# Reading a nanobody interface with a DUF2283 protein

The target is a bacterial DUF2283 domain-containing protein.

Target sequence: MEARLTFEYDELGDILYIRSVPPYPEQETEQLAYNVFARRNPRSGAIEGIEILFFTQWLLKEGAPRVKGLGELFAGSRSAAHE

Starting nanobody, numbered sequentially along the chain: EVQLVESGGGVVQPGRSLRLSCAASGFTISDYTMHWVRQAPGKGLEWIGNIRTHGMTAYNPSLKSLVTISRDDSTNTLYLQMNSLRAEDTAIYYCARKEEWGTLSSGYYWGKGTLVTVSS

A model of the two together, with the target as the first chain:
Amino acid sequence: MEARLTFEYDELGDILYIRSVPPYPEQETEQLAYNVFARRNPRSGAIEGIEILFFTQWLLKEGAPRVKGLGELFAGSRSAAHE
Amino acid sequence: EVQLVESGGGVVQPGRSLRLSCAASGFTISDYTMHWVRQAPGKGLEWIGNIRTHGMTAYNPSLKSLVTISRDDSTNTLYLQMNSLRAEDTAIYYCARKEEWGTLSSGYYWGKGTLVTVSS
């Protein structure tokens, strides 16, 4: 089974959304860093989305930024056959 | 019917403070991420910041020390406090509701805007 991530860039807020499922109100929101928020499945606790605010400013300022939670999102959405 | 109505704009002197209000009707403001955005004459939209359903805020780094966003759930009203106003803060200020539920690509429901003019 292959999992897919979607990427949406919201130019207004300079926000990058990375999602495995469409957002829904019952998701729980967790702040992972000053500008990084996670959306979690309320039953399993799995990360279903990551939001990075002022993404391009942050990327340019921080160089090679590390995003807490992003690896968990990718791991949860990848198929077992993928390396 | 969903409505967002901004108020509190007007002409202010440089260096002064101003608080804008955004009265929401037709929905519960604390159920959505709410944003403040401005547009200066002849310019594109500039994002100021937001407040999330659980009350956490985030701000445009260039404005962080000058603005504060808050929400009064009992009056269903969003606020923008602006300090140390400058001529470049002259703009139409909008509140906006993020239209995010059930979609992988989302937009905004916009208010009507309120004009702030900072005289130099």

Every structure and outcome here comes from computation, and none has been measured in an experiment.

## The CDR2 edge

What does H54Q, in the binder's CDR2, do to predicted binding?

Result: Predicted binding improves. Histidine rests against target T29, whereas glutamine only grazes T29 and E28, so the contacts do not explain the gain. This mutant becomes the template, the best design so far, on which further substitutions are made.

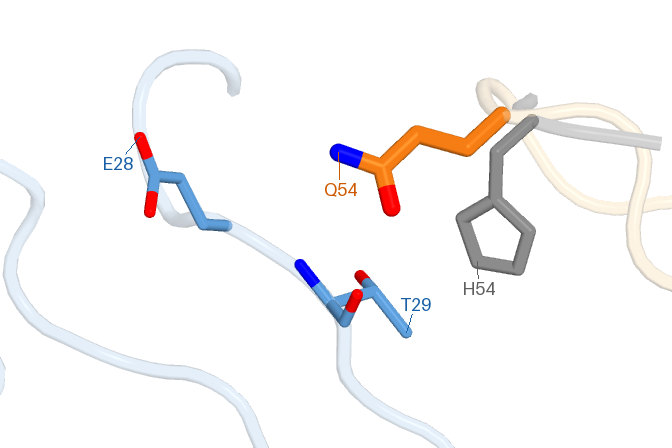
H54Q beside target E28 and T29, with the old side chain gray, the new one orange and target residues blue. These views use one predicted model apiece and draw its polar contacts as dashes; the description keeps to bonds found in a majority of the models.

## CDR3 against the target's strands and loops

Does K98P leave the binder better or worse off than the template?

Result: Far worse, by prediction. Binder K98 forms a salt bridge with target D10 and lies against Y17; with proline, the complex cannot be modelled reliably. Losing the positive charge and constraining the CDR3 backbone may both contribute, and the template keeps K98.

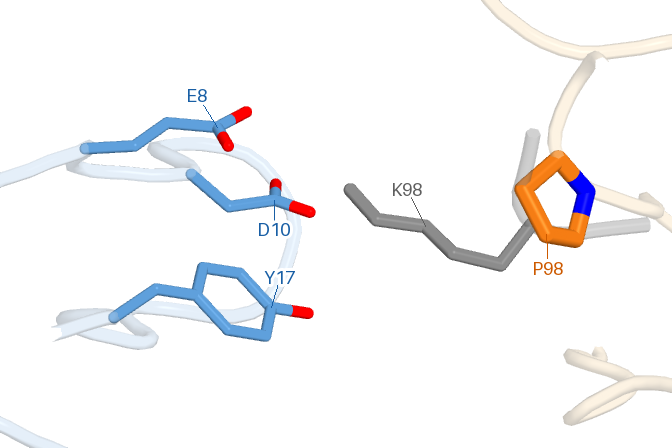
K98P laid onto the earlier design's pose, with target E8, D10 and Y17.

Is the W101M mutant expected to keep, gain or lose binding?

Result: It is likely to lose some. Tryptophan covers target P23, Y24, P25 and R39, while methionine reaches only P25. Binder G102 also loses its backbone hydrogen bond to target P23, and binder L104 leaves target T6 and R19. The broad ring, which is retained, may help position its neighbours.

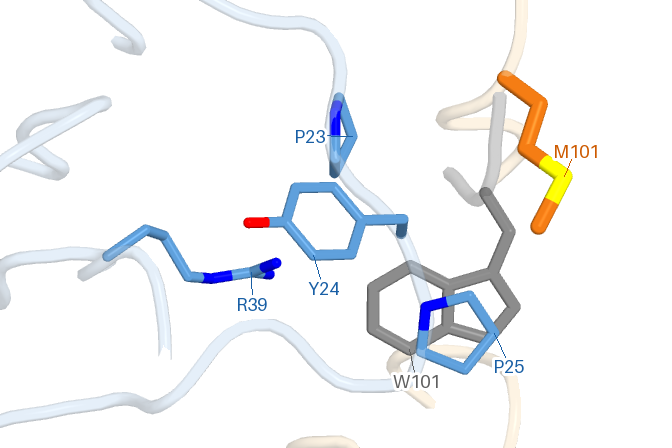
W101M with target P23, Y24, P25 and R39.

## The far end of CDR2

Does Y59G reduce the binder's hold on the target?

Result: Yes, the predicted hold weakens. Both residues merely brush target F54, so direct contact offers no explanation. Glycine may make this stretch of the binder too flexible. Y59 stays.

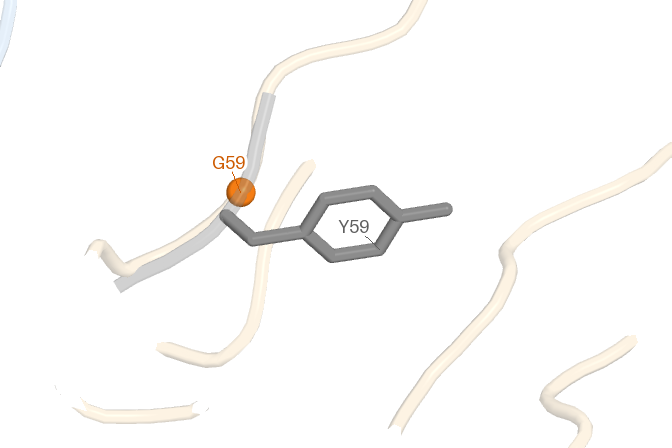
Y59G, with no target residue near enough to be drawn.

## The middle and end of CDR3

How does binding respond to Y108W?

Result: Predicted binding is severely impaired. Binder Y108 hydrogen-bonds to target D10 and sits against D10 and L12, but the mutant has no dependable placement on the target. Tryptophan is larger and lacks the hydroxyl, which suggests that an aromatic ring alone is insufficient. The template is unchanged.

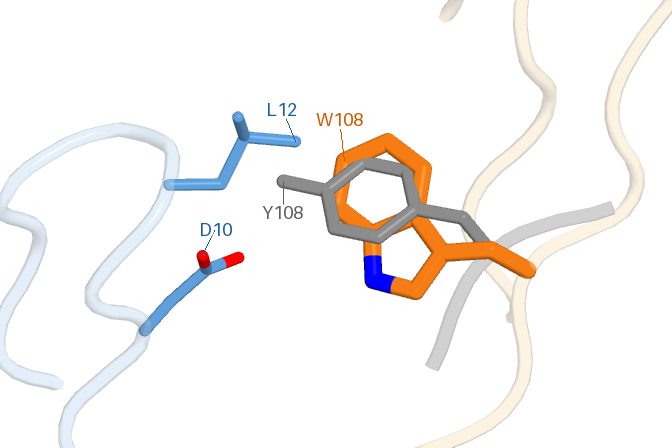
Y108W laid onto the earlier design's pose, with target D10 and L12.

Is Y108N, with its smaller polar side chain, better or worse than the template?

Result: Much worse in the model, again with no trustworthy bound arrangement. Asparagine can form hydrogen bonds, but is probably too short to reach target D10 and cover L12 as tyrosine does. It is not adopted.

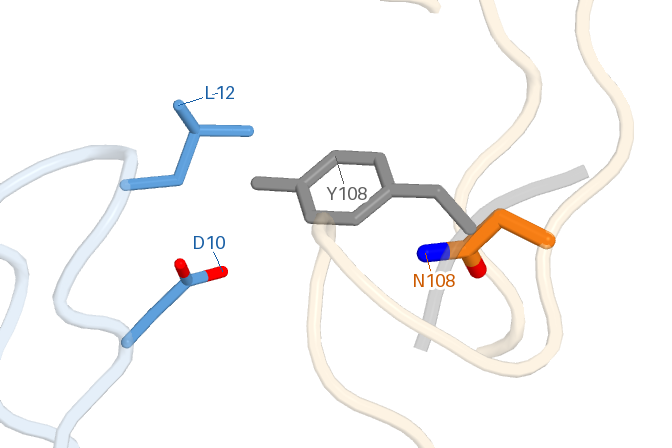
Y108N with target D10 and L12.

Should we expect L104W to keep, gain or lose binding?

Result: It is likely to keep about the same binding. Leucine touches target T6, R19 and P22. Tryptophan adds target R4, S20 and V21 and a backbone hydrogen bond to R19, while binder Q54 settles against target T29. The site seems to have room for bulk without rewarding it, and the template keeps L104.

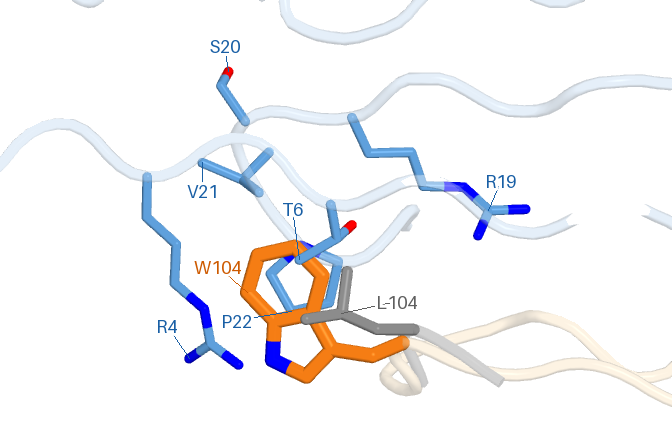
L104W with target R4, T6, R19, S20, V21 and P22.

Does Y108P loosen the binder's grip?

Result: Yes, the predicted grip weakens greatly, and the model cannot place the binder with confidence. Proline offers neither a hydroxyl for target D10 nor an aromatic face for L12. Together with the tryptophan and asparagine mutants, this suggests that the site depends on tyrosine's particular shape and chemistry. Y108 remains.

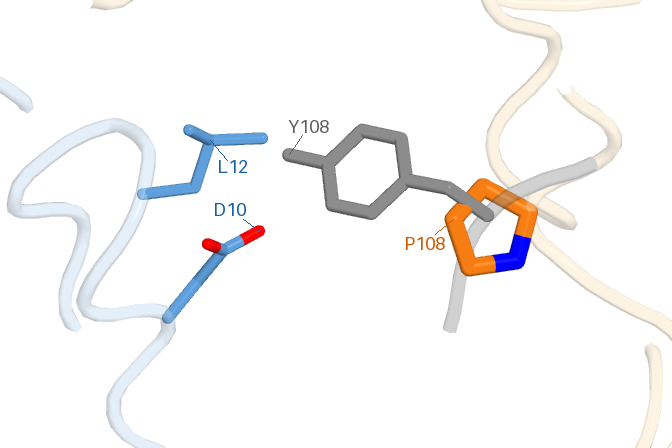
Y108P laid onto the earlier design's pose, with target D10 and L12.

What is the binding outcome when G102W and S106K are made together?

Result: Modelled binding is strongly impaired. Binder W102 leans on target P23 but lacks glycine's backbone hydrogen bond to it. Binder S106 hydrogen-bonds to target E8 through both backbone and side chain, whereas lysine finds no lasting partner despite its complementary charge.

Elsewhere, binder K98 loses its salt bridge to target D10 and binder W101 leaves target Y24, although binder M56 gains target Q31. The lost polar contacts may explain the drop, but neither substitution can be blamed alone, and neither is kept.

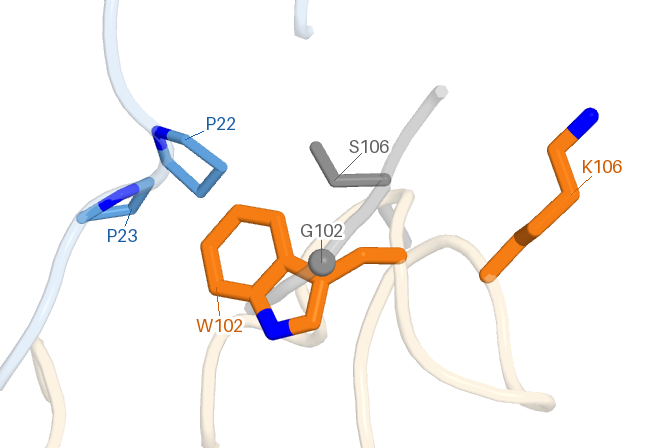
G102W and S106K with target P22 and P23, the old binder laid onto the new pose.

## CDR2 over target F37 and E51

Does R52Y make for a better or a worse binder than the template?

Result: Better, by prediction. Arginine lies on target F37 and forms a salt bridge with E51. Tyrosine keeps F37, hydrogen-bonds to E51 and adds target T29, although binder W101 loses touch with target R39. A ring with a polar tip plausibly suits this partly aromatic, partly charged surface. R52Y joins H54Q in the template.

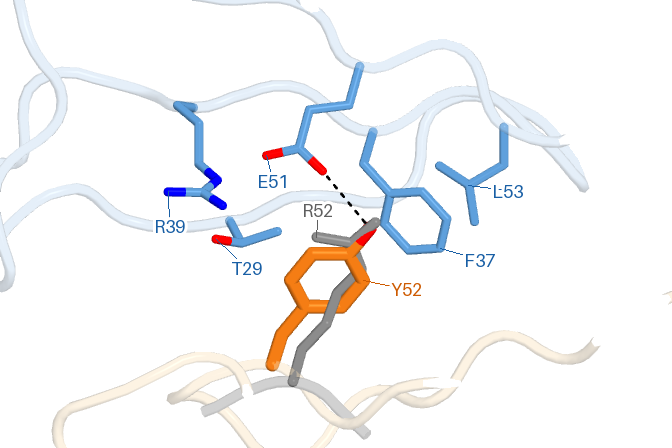
R52Y with target T29, F37, R39, E51 and L53.

## CDR3 on the target's P23–P25 loop

Is binding likely to be kept, gained or lost with W101L?

Result: Some is likely to be lost. Tryptophan spans target P23, Y24 and P25, while leucine only skims P23. The backbone bond from binder G102 to target P23 disappears, as does the contact of binder L104 with target P22. Binder D31 and T53 now reach target P25, and binder K98 switches from target D10 to E8, apparently without making up the loss. W101 stays.

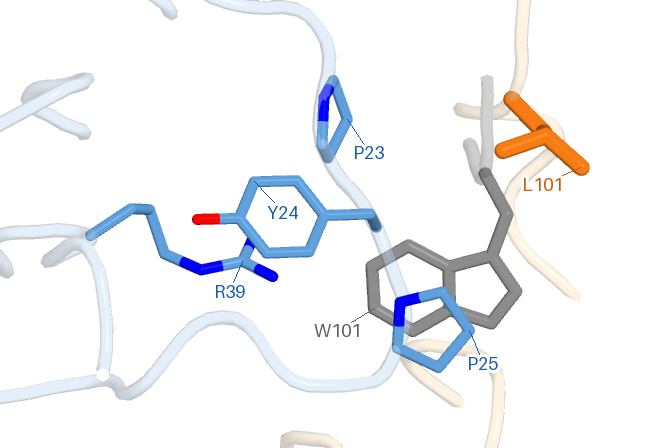
W101L with target P23, Y24, P25 and R39.

Does pairing W101M with S106H reduce the hold on the target?

Result: Yes, the computed hold is reduced. Neither new residue keeps a steady contact, so the packing on target P23–P25 and the hydrogen bonds to target E8 made by these positions are gone. Binder E100 loses its salt bridge to target R39, and binder K98 again trades target D10 for E8. W101M alone also does worse on an earlier template, so the share due to S106H is unclear. Both are set aside.

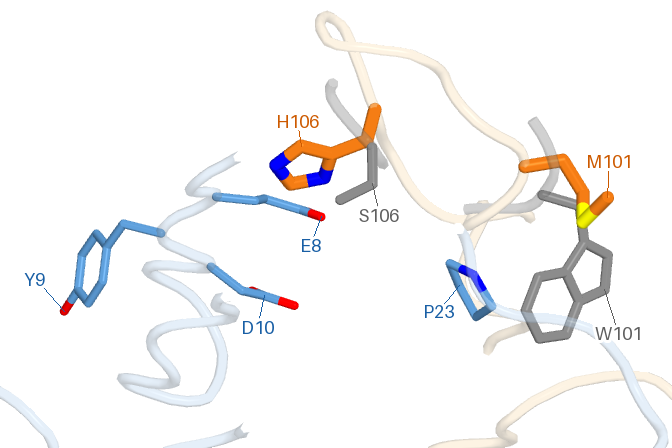
W101M and S106H with target E8, Y9, D10 and P23, the old binder laid onto the new pose.

How would you characterise the effect of W101V?

Result: Predicted binding is impaired. Valine scarcely reaches target P23, binder G102 loses its backbone bond there, and binder S106 loses its side-chain bond to target E8. New contacts from binder D31 to target P25 and binder K98 to target E8 seem not to compensate. Methionine, leucine and valine are all hydrophobic, so the advantage of W101, which is kept, probably lies in a wide, flat face that fits against proline rings.

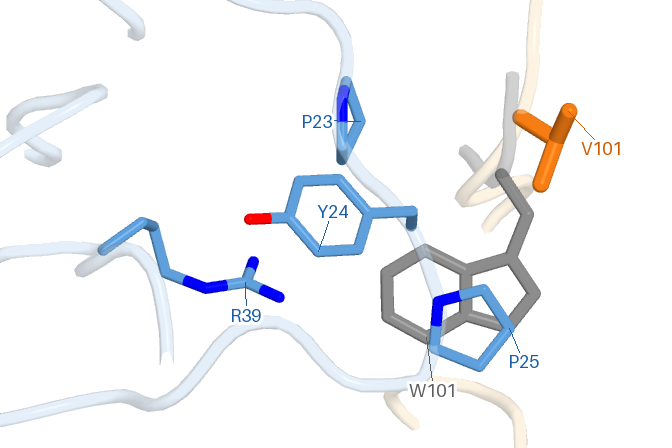
W101V with target P23, Y24, P25 and R39.

## The F37 patch and the CDR3 tip

Compared with the template, is Y52I better or worse?

Result: Far worse in the prediction, with no reliable complex to inspect. Isoleucine cannot reproduce tyrosine's hydrogen bond to target E51, and its short, branched side chain probably fits T29 and F37 less well. The template retains Y52.

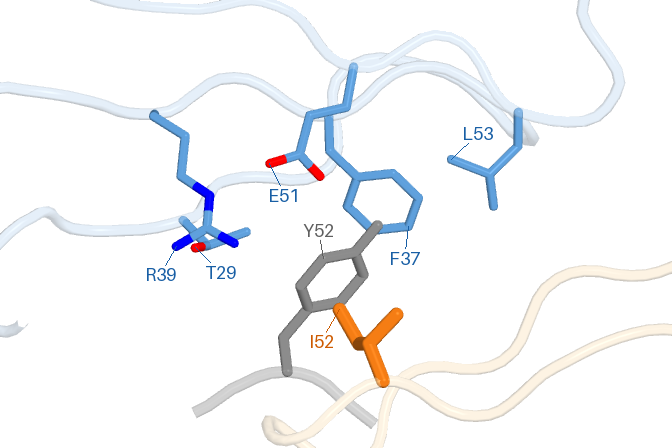
Y52I with target T29, F37, R39, E51 and L53.

Would a mutant carrying G102Y and L104V be expected to keep, gain or lose binding?

Result: It is likely to gain binding. Binder Y102 preserves the backbone hydrogen bond to target P23 and adds packing against Y24 and P25. Binder V104 keeps target T6 and P22 but gives up R19. Fuller coverage of the target loop is a plausible cause, though neither substitution is tested alone. Both enter the template.

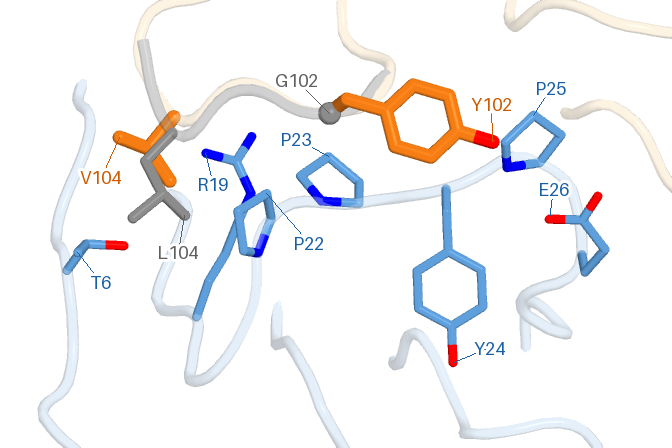
G102Y and L104V with target T6, R19 and P22 through E26.

## CDR2 and its CDR3 partners

Does Y59V weaken the hold on the target?

Result: No, the modelled hold is about the same. Valine, like tyrosine, hardly meets target F54, and binder W47 loses contact with target L12 at no evident cost. Given the earlier glycine result, this position may need a side chain mainly to support the binder's own shape. The template keeps Y59.

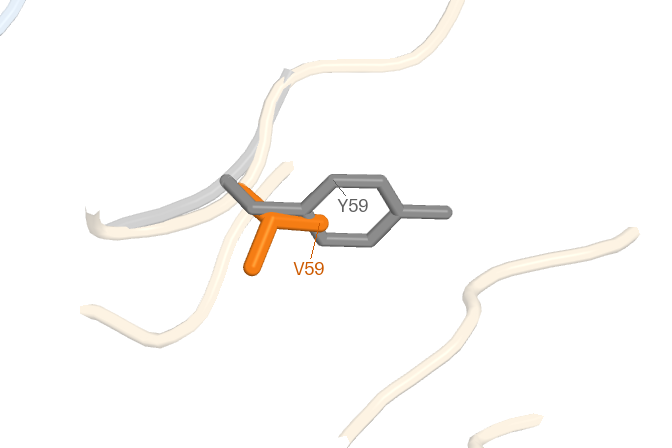
Y59V, with no target residue close enough to show.

What happens to binding with Y52L and T103I combined?

Result: Predicted binding falls sharply. Binder L52 keeps target F37 but loses T29 and the hydrogen bond to E51. Binder T103 lightly touches target R19, P22 and P23, while isoleucine makes no consistent contact. Binder Q54, M56 and V104 also part from target E28, E30 and T6, respectively. The outcome echoes Y52I, but T103I may contribute, and neither substitution is carried forward.

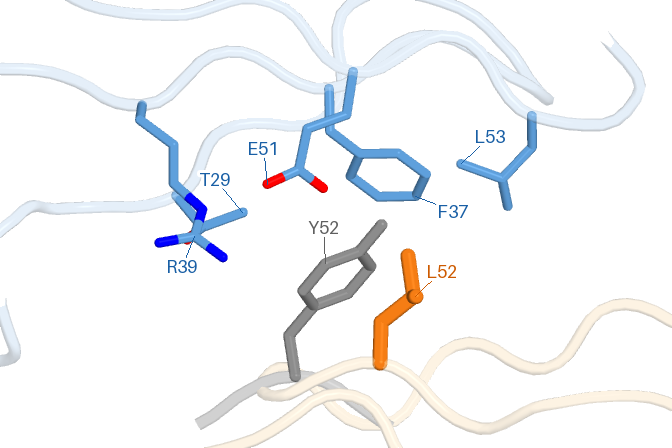
Y52L with target T29, F37, R39, E51 and L53.

Do Y52R and W101R together leave the binder better or worse than the template?

Result: Much worse, as computed. Binder R52 touches target T29 and F37 and forms a salt bridge with E51, but sits near the like charge of target R39. Binder R101 only grazes target P25. Binder Y102 loses its backbone bond to target P23 and its packing on P25, and binder V104 leaves target T6. Earlier mutants favor tyrosine at 52 and tryptophan at 101, so both substitutions may cost something. The template stands.

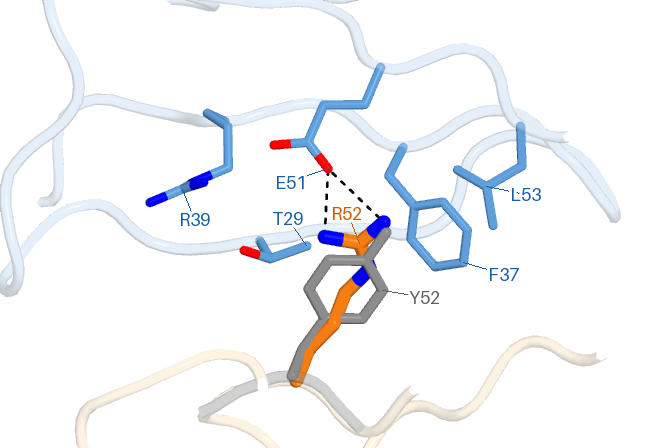
Y52R with target T29, F37, R39, E51 and L53.

## The whole interface

The best design overall carries H54Q, R52Y, G102Y and L104V. It ranks far above the starting nanobody, and its interface is predicted with confidence.

Final sequence: EVQLVESGGGVVQPGRSLRLSCAASGFTISDYTMHWVRQAPGKGLEWIGNIYTQGMTAYNPSLKSLVTISRDDSTNTLYLQMNSLRAEDTAIYYCARKEEWYTVSSGYYWGKGTLVTVSS

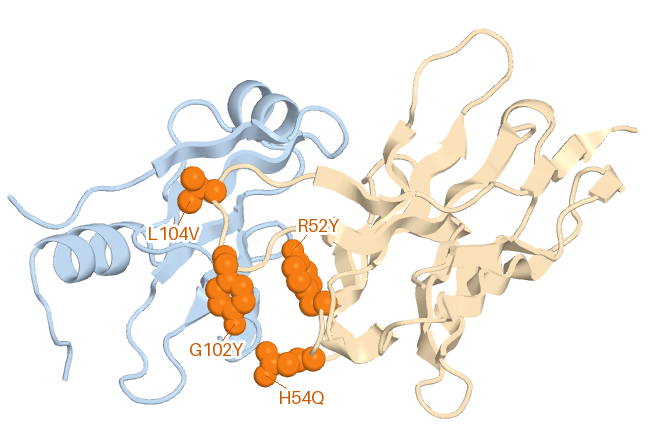
The final complex, with the target pale blue, the binder pale orange and side chains that differ from the start as orange spheres.

What does this target want from a binder? Along its acidic E8 and D10, the predictions favor a positive charge and well-placed hydrogen bonds, supplied by binder K98, S106 and Y108. The case is strongest for Y108, since K98 is compared only with proline and S106 changes only in pairs. Nearby, target L12 nestles among binder V37, L45, W47 and W110, a hydrophobic framework patch that no mutant tests.

On the target's P23–P25 loop, the predictions favor broad aromatic surfaces: binder W101, and Y102 when accompanied by V104, with the backbone hydrogen bond to target P23 intact. Over target T29, F37 and E51, they favor tyrosine at binder position 52, which both packs and hydrogen-bonds, with glutamine close by at 54. Binder positions 59 and 104 appear more tolerant, and extra contact at 104 brings no predicted gain.

The predictions argue against proline at binder 98, glycine at 59, aliphatic residues at 52, smaller nonaromatic residues at 101, and replacing Y108. With less certainty, they also discourage arginine at 101 and bulky residues in place of S106.